# A nanobody against an AP2/ERF domain-containing protein

The target, an AP2/ERF domain-containing protein from Bacteroidota: MEKKGRPATKPPTLKEGFYLEVRSKGSSTGVKIRRDTKAEMEFAVRQYEKSKTVTYLGEVKAGRWVDGKNAGKKT

The starting binder, a 116-residue nanobody: EVQLVESGGGLVQAGGSLRLFCAASGFTSNIYYIAWLRQAPGKRREWVALIGLFDSTKYADSVKDRFTISRDNAKNTVSLQMNSLKPEDTAIYFCARRLPGGGWLWGQGTQVTVSS

Structure prediction before any mutation:
Amino acid sequence: MEKKGRPATKPPTLKEGFYLEVRSKGSSTGVKIRRDTKAEMEFAVRQYEKSKTVTYLGEVKAGRWVDGKNAGKKT
Amino acid sequence: EVQLVESGGGLVQAGGSLRLFCAASGFTSNIYYIAWLRQAPGKRREWVALIGLFDSTKYADSVKDRFTISRDNAKNTVSLQMNSLKPEDTAIYFCARRLPGGGWLWGQGTQVTVSS
């Protein structure tokens, strides 16, 4: 009979990498797409722009957004 | 409706310089790839320069080291600095973006005339 009534741990930080929001036209919500490198992200943008609305969210390093729409924010 | 507007064209002496600007009008989303193309009278349209999402650039061999493409994301503009201009650079210059499905959206163009 054991309860482990500790509070939840702090929220997870985002994995380092490059993030893109991809949204179907007419949708108010989108999904985050992550890539490891700038080259892979450039390719992803070109592919998704063919049919979706895309927004480059930024690169995450050390728990912070270093460029993009979210530049300067903590994750 | 999305529109691209070019400006900065004009008449310039050979050896001179001009700076062209491409501004997005009516855009509701970011534009990550912008190209400059040009068309001289009686010739096919040729690409000149491209700038990508991370400011990567590519140039046609005929303009390399003389032209510089750059982006100002705060103003949502792209510019083309043209140095050491030659009469063969005379053309209508267009900025363009890739459309879904493989097409291109062009601006109206701006005339550049280089006199000898």

The site on the target includes a helical stretch from Lys38 to Ser51 and neighboring strand residues Phe18, Val54, Thr55 and Tyr56. The nanobody meets it through CDR1 and CDR2. Numbering is sequential along each chain, and every substitution is in the binder.

All structures and outcomes here are computed predictions, not measurements. Each candidate is built from and compared with the working design, the best so far.

## Y33R

Binder Tyr33, in CDR1, packs against target Val45 and Arg46 and hydrogen-bonds to the Glu42 backbone. How does arginine compare?

Prediction: The candidate ranks better and becomes the working design. Arg33 loses the hydrogen bond but still lies against target Arg46 and forms a salt bridge with Glu49, which probably outweighs the loss.

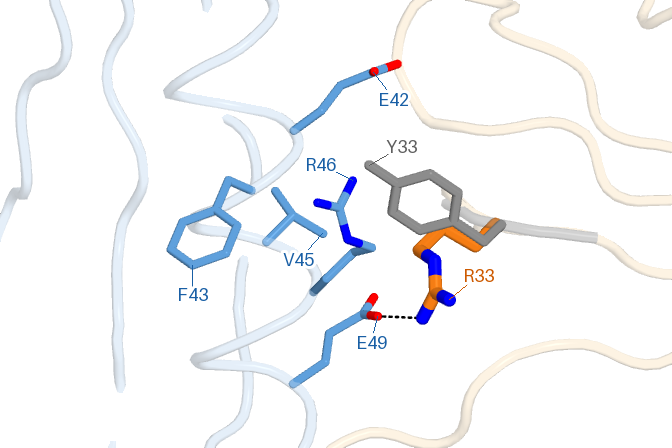
Y33R near target Val45, Arg46 and Glu49, with the old side chain gray, the new one orange and target residues blue. Dashes in these pictures mark polar contacts in a single prediction; the description keeps to bonds found in a majority of the models.

## F54R

Binder Phe54, in CDR2, nestles among target Phe18, Lys38, Met41, Glu42 and Tyr56, its backbone hydrogen-bonded to Glu42. What does arginine do here?

Prediction: The calculation strongly disfavors it and finds no reliable pose. A charged, flexible side chain probably suits this largely nonpolar pocket poorly.

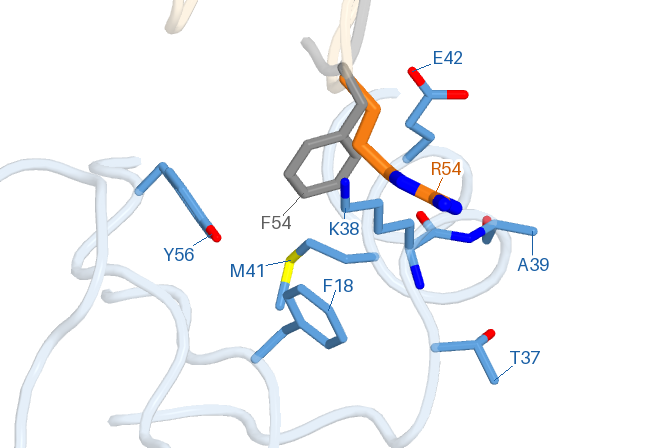
F54R overlaid on the earlier pose, with target Phe18, Met41 and Tyr56.

## Y32W

Binder Tyr32, in CDR1, rests on target Val54, Thr55 and Tyr56 and hydrogen-bonds to the Tyr56 backbone. How does a larger ring fare?

Prediction: It ranks worse. Trp32 touches target Val45 instead of the strand, and binder Arg33 loses its packing on Arg46. Tryptophan apparently cannot reproduce tyrosine's fit.

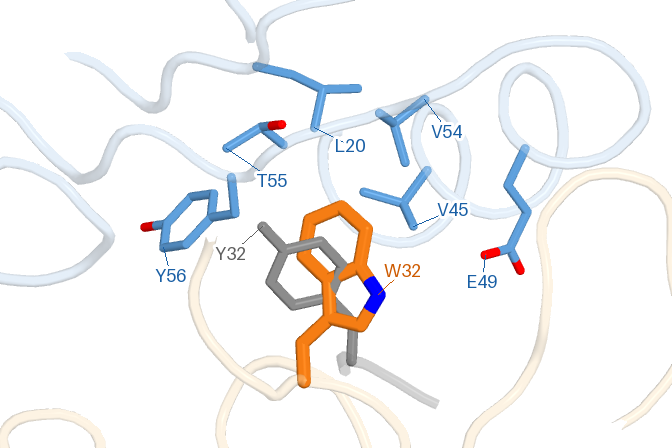
Y32W with target Val45, Val54, Thr55 and Tyr56.

## N30L/Y32T

In CDR1, Asn30 only grazes target Val54 and Thr55, while Tyr32 lies along that strand. What follows from leucine and threonine?

Prediction: The pair is disfavored. Leu30 makes no lasting contact, and Thr32 just brushes target Val54. Losing the ring and its hydrogen bond is the likely cost, though the substitutions are not separated.

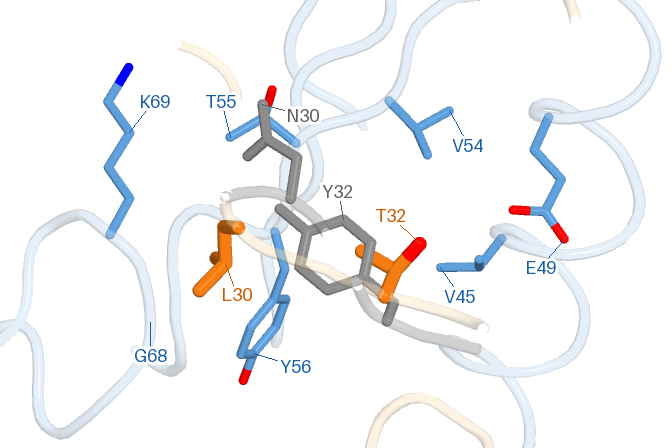
N30L/Y32T with target Val54, Thr55 and Tyr56.

## N30L/Y32M

Leucine again replaces the lightly engaged Asn30, while methionine replaces Tyr32 at the target strand. How does this pairing rank?

Prediction: Far worse than the working design. Leu30 skims target Gly68, and Met32 finds no steady partner. Hydrophobicity alone seems no substitute for tyrosine's shape and hydroxyl.

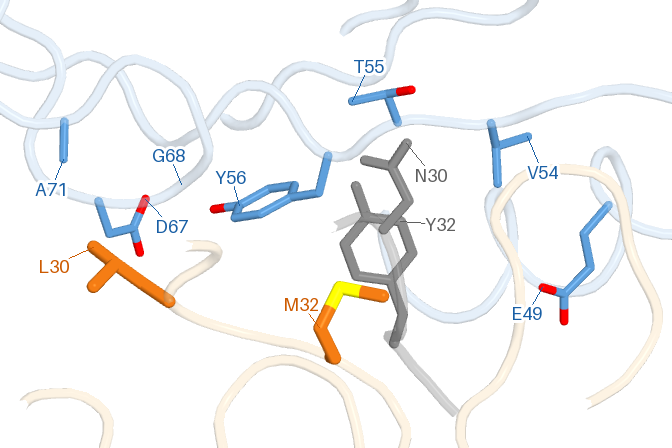
N30L/Y32M with target Val54, Tyr56 and Gly68.

## G52T/S56T

In CDR2, Gly52 hardly reaches target Glu42, while Ser56 hydrogen-bonds to it. What happens with threonine at both positions?

Prediction: The calculation favors the pair, and both carry forward. Thr56 keeps the hydrogen bond, while Thr52 adds another and packs against target Glu42. A second hydroxyl beside this carboxylate plausibly explains the gain.

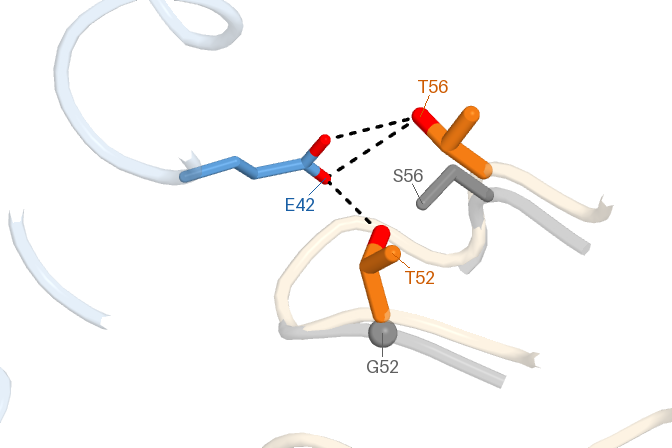
G52T/S56T beside target Glu42.

## R33G/L53I

Binder Arg33 lies against the like-charged target Arg46, and Leu53, in CDR2, against target Tyr56. What do glycine and isoleucine do?

Prediction: The candidate ranks far worse, with no dependable pose. Glycine removes a whole contacting side chain and isoleucine branches closer to the backbone, so either could be responsible.

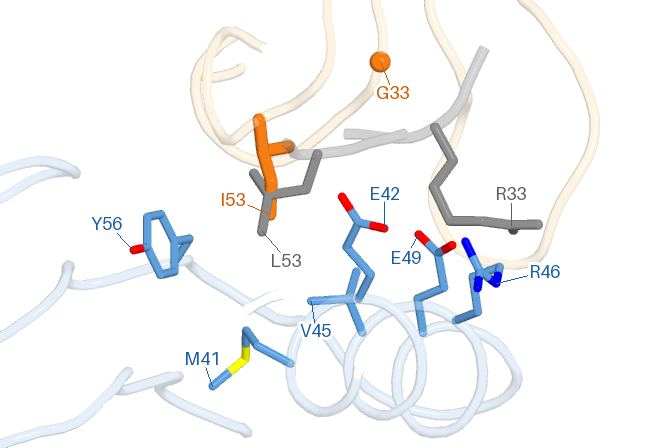
R33G/L53I with target Arg46, Glu49 and Tyr56.

## F54Y

Binder Phe54 fills the pocket lined by target Phe18, Met41 and Tyr56. What is the effect of adding one hydroxyl?

Prediction: Tyrosine is strongly disfavored, and the complex cannot be modeled with confidence. The pocket may lack room or a polar partner at the ring's tip.

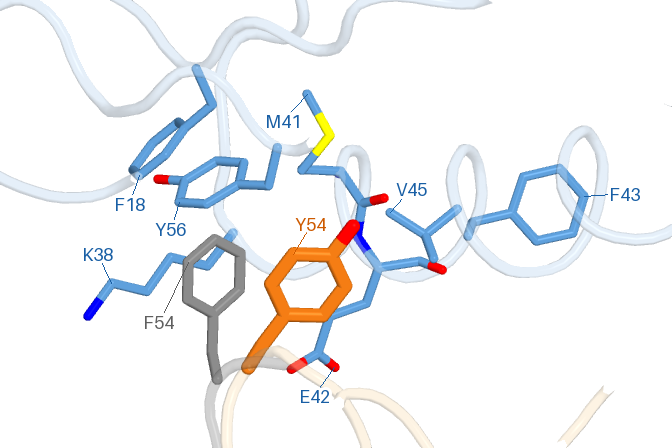
F54Y overlaid on the earlier pose, with target Phe18, Met41 and Tyr56.

## T52Y/F54I

Binder Thr52 packs against and hydrogen-bonds to target Glu42, beside Phe54 in its pocket. How do tyrosine and isoleucine fare?

Prediction: They rank far worse, leaving the pose uncertain. Tyrosine may crowd the target helix and isoleucine may fill the pocket poorly, but neither is tested alone.

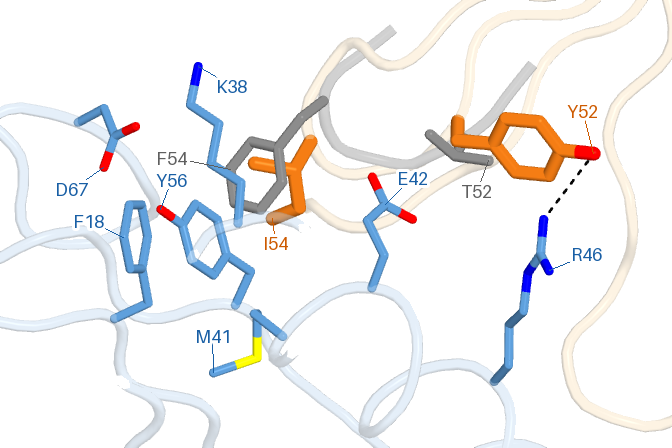
T52Y/F54I with target Phe18, Met41 and Glu42.

## R33Y/T52G

Binder Arg33 contacts target Arg46, and Thr52 contacts Glu42. What if both revert to their starting residues while Thr56 stays?

Prediction: The calculation strongly disfavors this. Tyr33 regains its original contacts and Leu53 now touches target Glu42, but Gly52 scarcely does, and binder Asn30 loses a hydrogen bond to target Thr55. Thr56 evidently cannot compensate for the two reversions.

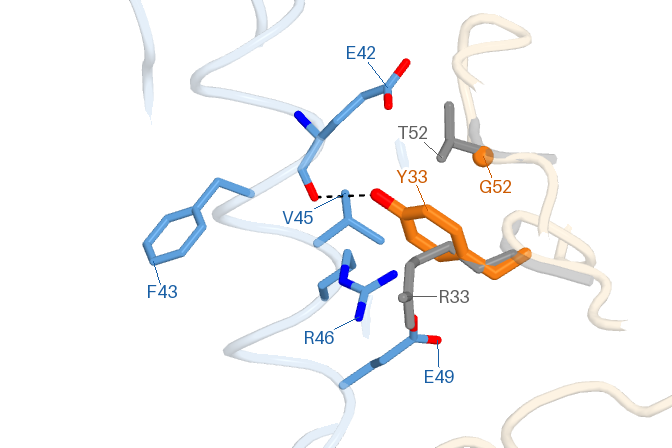
R33Y/T52G with target Glu42, Val45 and Arg46.

## T52S/G103N

Binder Thr52 hydrogen-bonds to target Glu42, while Gly103, in CDR3, has no stable target contact. What do serine and asparagine bring?

Prediction: The candidate ranks better and is the new working design. Ser52 touches target Glu42 without the hydrogen bond, and Asn103 has no steady partner. These contacts do not explain the gain.

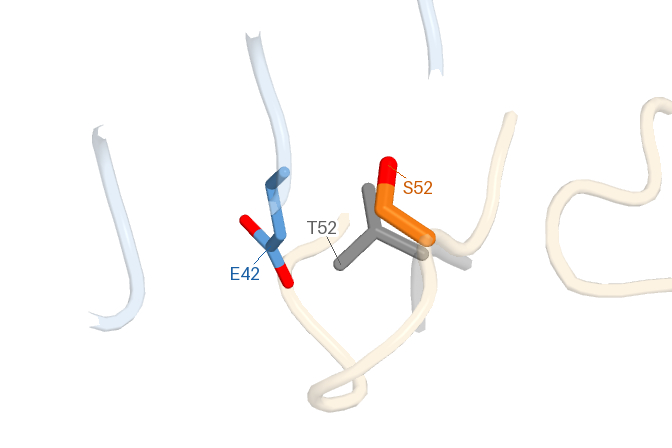
T52S beside target Glu42.

## R33T

Binder Arg33 now packs on target Val45 and Arg46 and pairs with Glu49. How does a short, neutral side chain compare?

Prediction: Threonine ranks far worse. It makes no lasting contact, and binder Gly101 and Gly102 lose their backbone hydrogen bonds to target Lys50. Arginine's reach may also help seat CDR3.

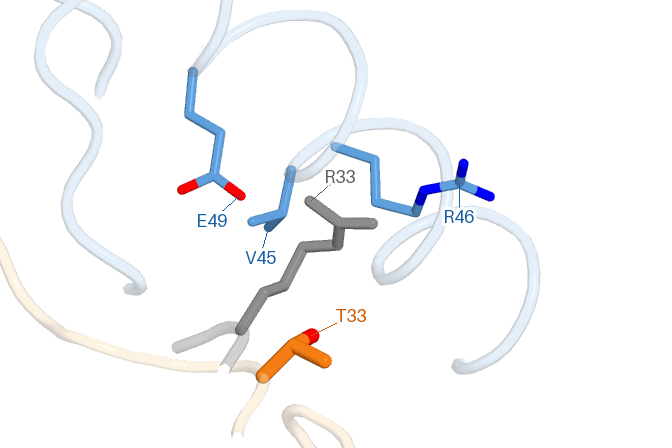
R33T with target Val45, Arg46 and Glu49.

## R33K

Lysine keeps the charge of binder Arg33, which spans target Val45, Arg46 and Glu49. How does it rank?

Prediction: It is strongly disfavored. The salt bridge survives, but packing on target Val45 and Arg46 disappears, as do binder Ser52's contact with Glu42 and Gly102's bond to Lys50. The position seems to need arginine's flat guanidinium group as well as its charge.

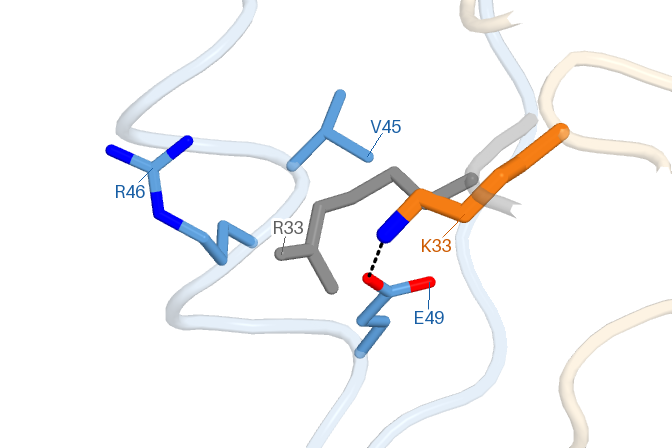
R33K with target Val45, Arg46 and Glu49.

## Y32H

Binder Tyr32 covers target Val45, Val54, Thr55 and Tyr56, bonding to the Tyr56 backbone. What changes with a smaller polar ring?

Prediction: Histidine ranks worse. It touches the same residues but hydrogen-bonds to the target's Val54 backbone instead, and binder Ser52 loses its packing on Glu42. Tyrosine's longer reach probably matters.

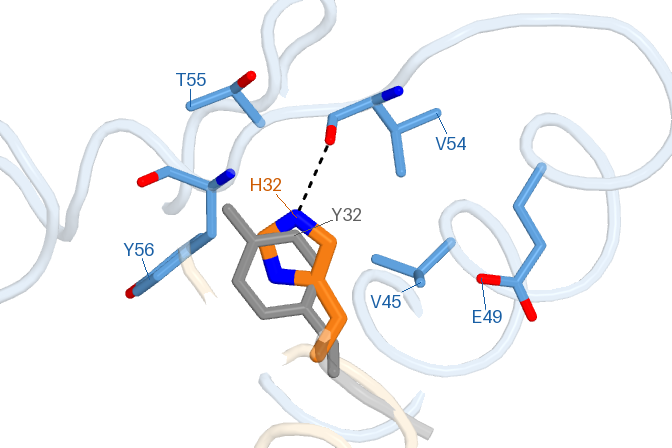
Y32H with target Val45, Val54, Thr55 and Tyr56.

## T56N

Binder Thr56 donates a hydrogen bond to target Glu42. How does an amide compare with its hydroxyl?

Prediction: The calculation disfavors asparagine. Asn56 keeps the bond, but binder Ser52 trades packing on Glu42 for a hydrogen bond, and Gly102 loses its link to target Lys50. These shifts do not clearly explain the decline.

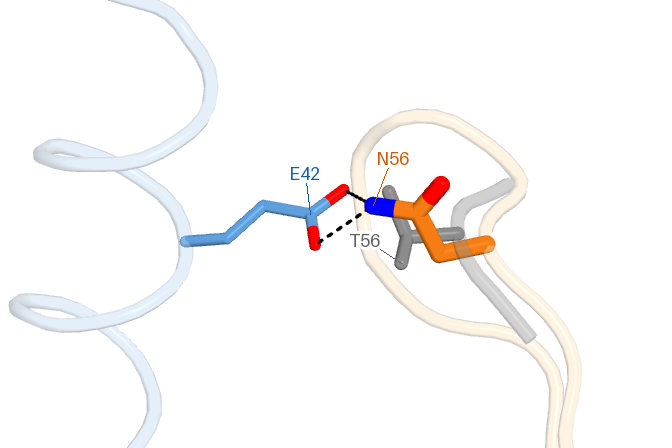
T56N beside target Glu42.

## L53F/T56R

Binder Leu53 leans on target Tyr56, and binder Thr56 bonds to target Glu42. What follows from phenylalanine and arginine?

Prediction: The pair ranks far worse and yields no trustworthy pose. Ring stacking and a salt bridge are conceivable, but either larger side chain may crowd CDR2 against the target.

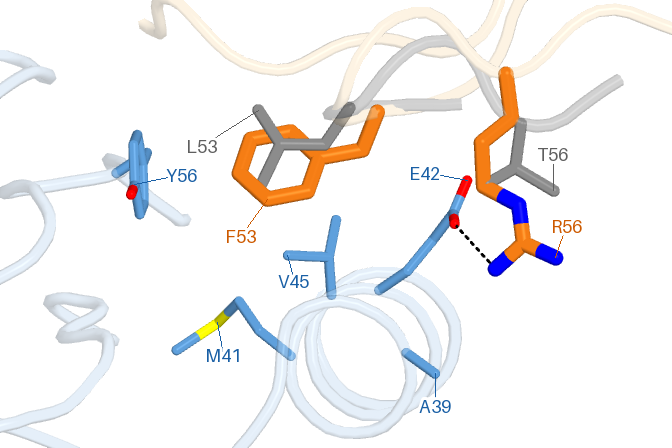
L53F/T56R with target Glu42 and Tyr56.

## S52T

Binder Ser52 rests against target Glu42. What does returning to threonine do with Asn103 present?

Prediction: Threonine is favored and joins the working design. It both packs against and hydrogen-bonds to target Glu42, perhaps because its methyl group orients the hydroxyl, and binder Arg98 gains contact with target Glu49. The earlier T52S/G103N gain therefore points to Asn103, possibly acting through CDR3's shape.

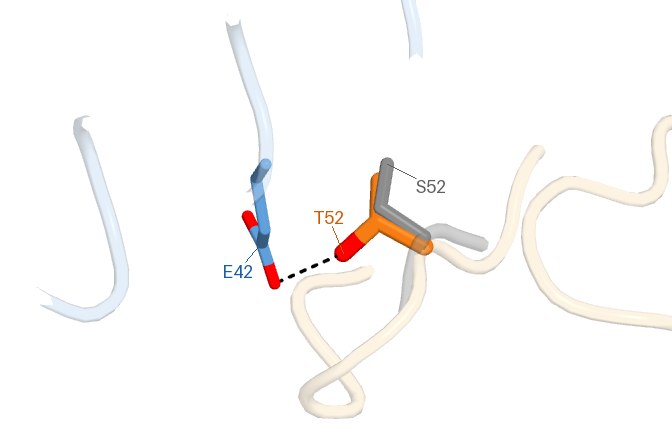
S52T beside target Glu42.

## F54L/L99E

Binder Phe54 occupies its pocket, while Leu99, in CDR3, grazes target Glu49 and Lys50. How do leucine and glutamate fare?

Prediction: The candidate ranks worse. Leu54 keeps the same neighbors, but its backbone bond moves to target Lys38, and Glu99 finds no steady partner. The pose shifts, costing binder Tyr32 its packing on target Val45, Val54 and Thr55 and bringing binder Lys58 near the like-charged Arg46. Either substitution could drive the shift.

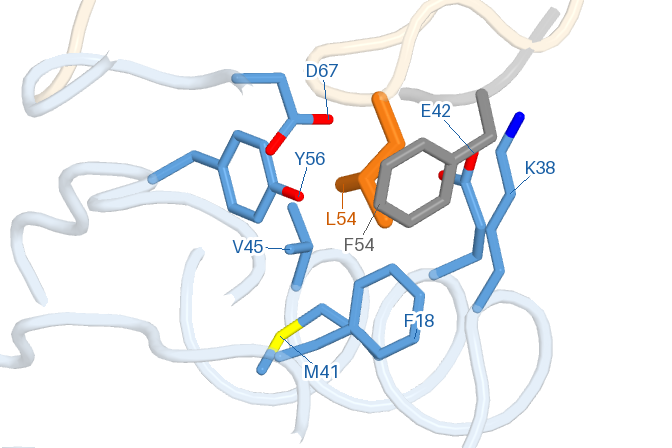
F54L with target Phe18, Lys38, Met41 and Tyr56.

## What this target wants

The best design carries Y33R/G52T/S56T/G103N, ranks far better than the start and has a confidently predicted interface.

Its sequence: EVQLVESGGGLVQAGGSLRLFCAASGFTSNIYRIAWLRQAPGKRREWVALITLFDTTKYADSVKDRFTISRDNAKNTVSLQMNSLKPEDTAIYFCARRLPGGNWLWGQGTQVTVSS

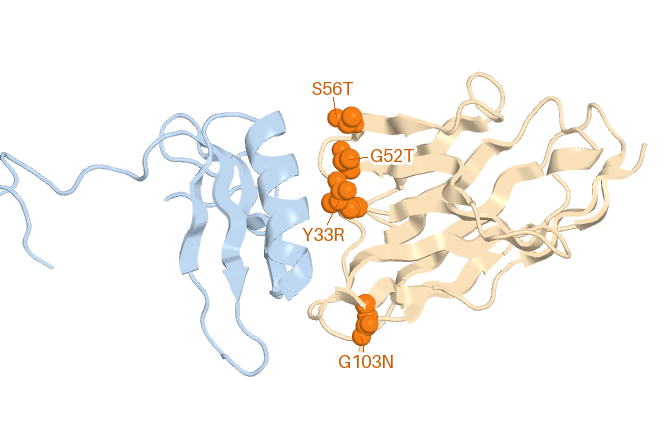
The final complex, with the target pale blue, the binder pale orange and side chains that differ from the start as orange spheres.

The predictions favor two aromatic anchors on the binder: Phe54 in the pocket formed by target Phe18, Lys38, Met41, Glu42 and Tyr56, and Tyr32 along the target strand, bonded to its backbone. Leu53 adds nonpolar contact with target Tyr56.

Along the helix, they favor Arg33, which combines packing on target Val45 and Arg46 with a salt bridge to Glu49, and compact threonines at 52 and 56 bonded to target Glu42. In CDR3, Arg98, Pro100 and the Gly101 backbone meet target Glu49 through Lys52, while Asn103 appears to help indirectly.

The calculations argue against a charge or hydroxyl at binder position 54, lysine or short residues at 33, other rings at 32 and, less certainly, added bulk in CDR2. Even close chemical relatives often rank worse, so this site appears to demand the right shape along with the right chemistry.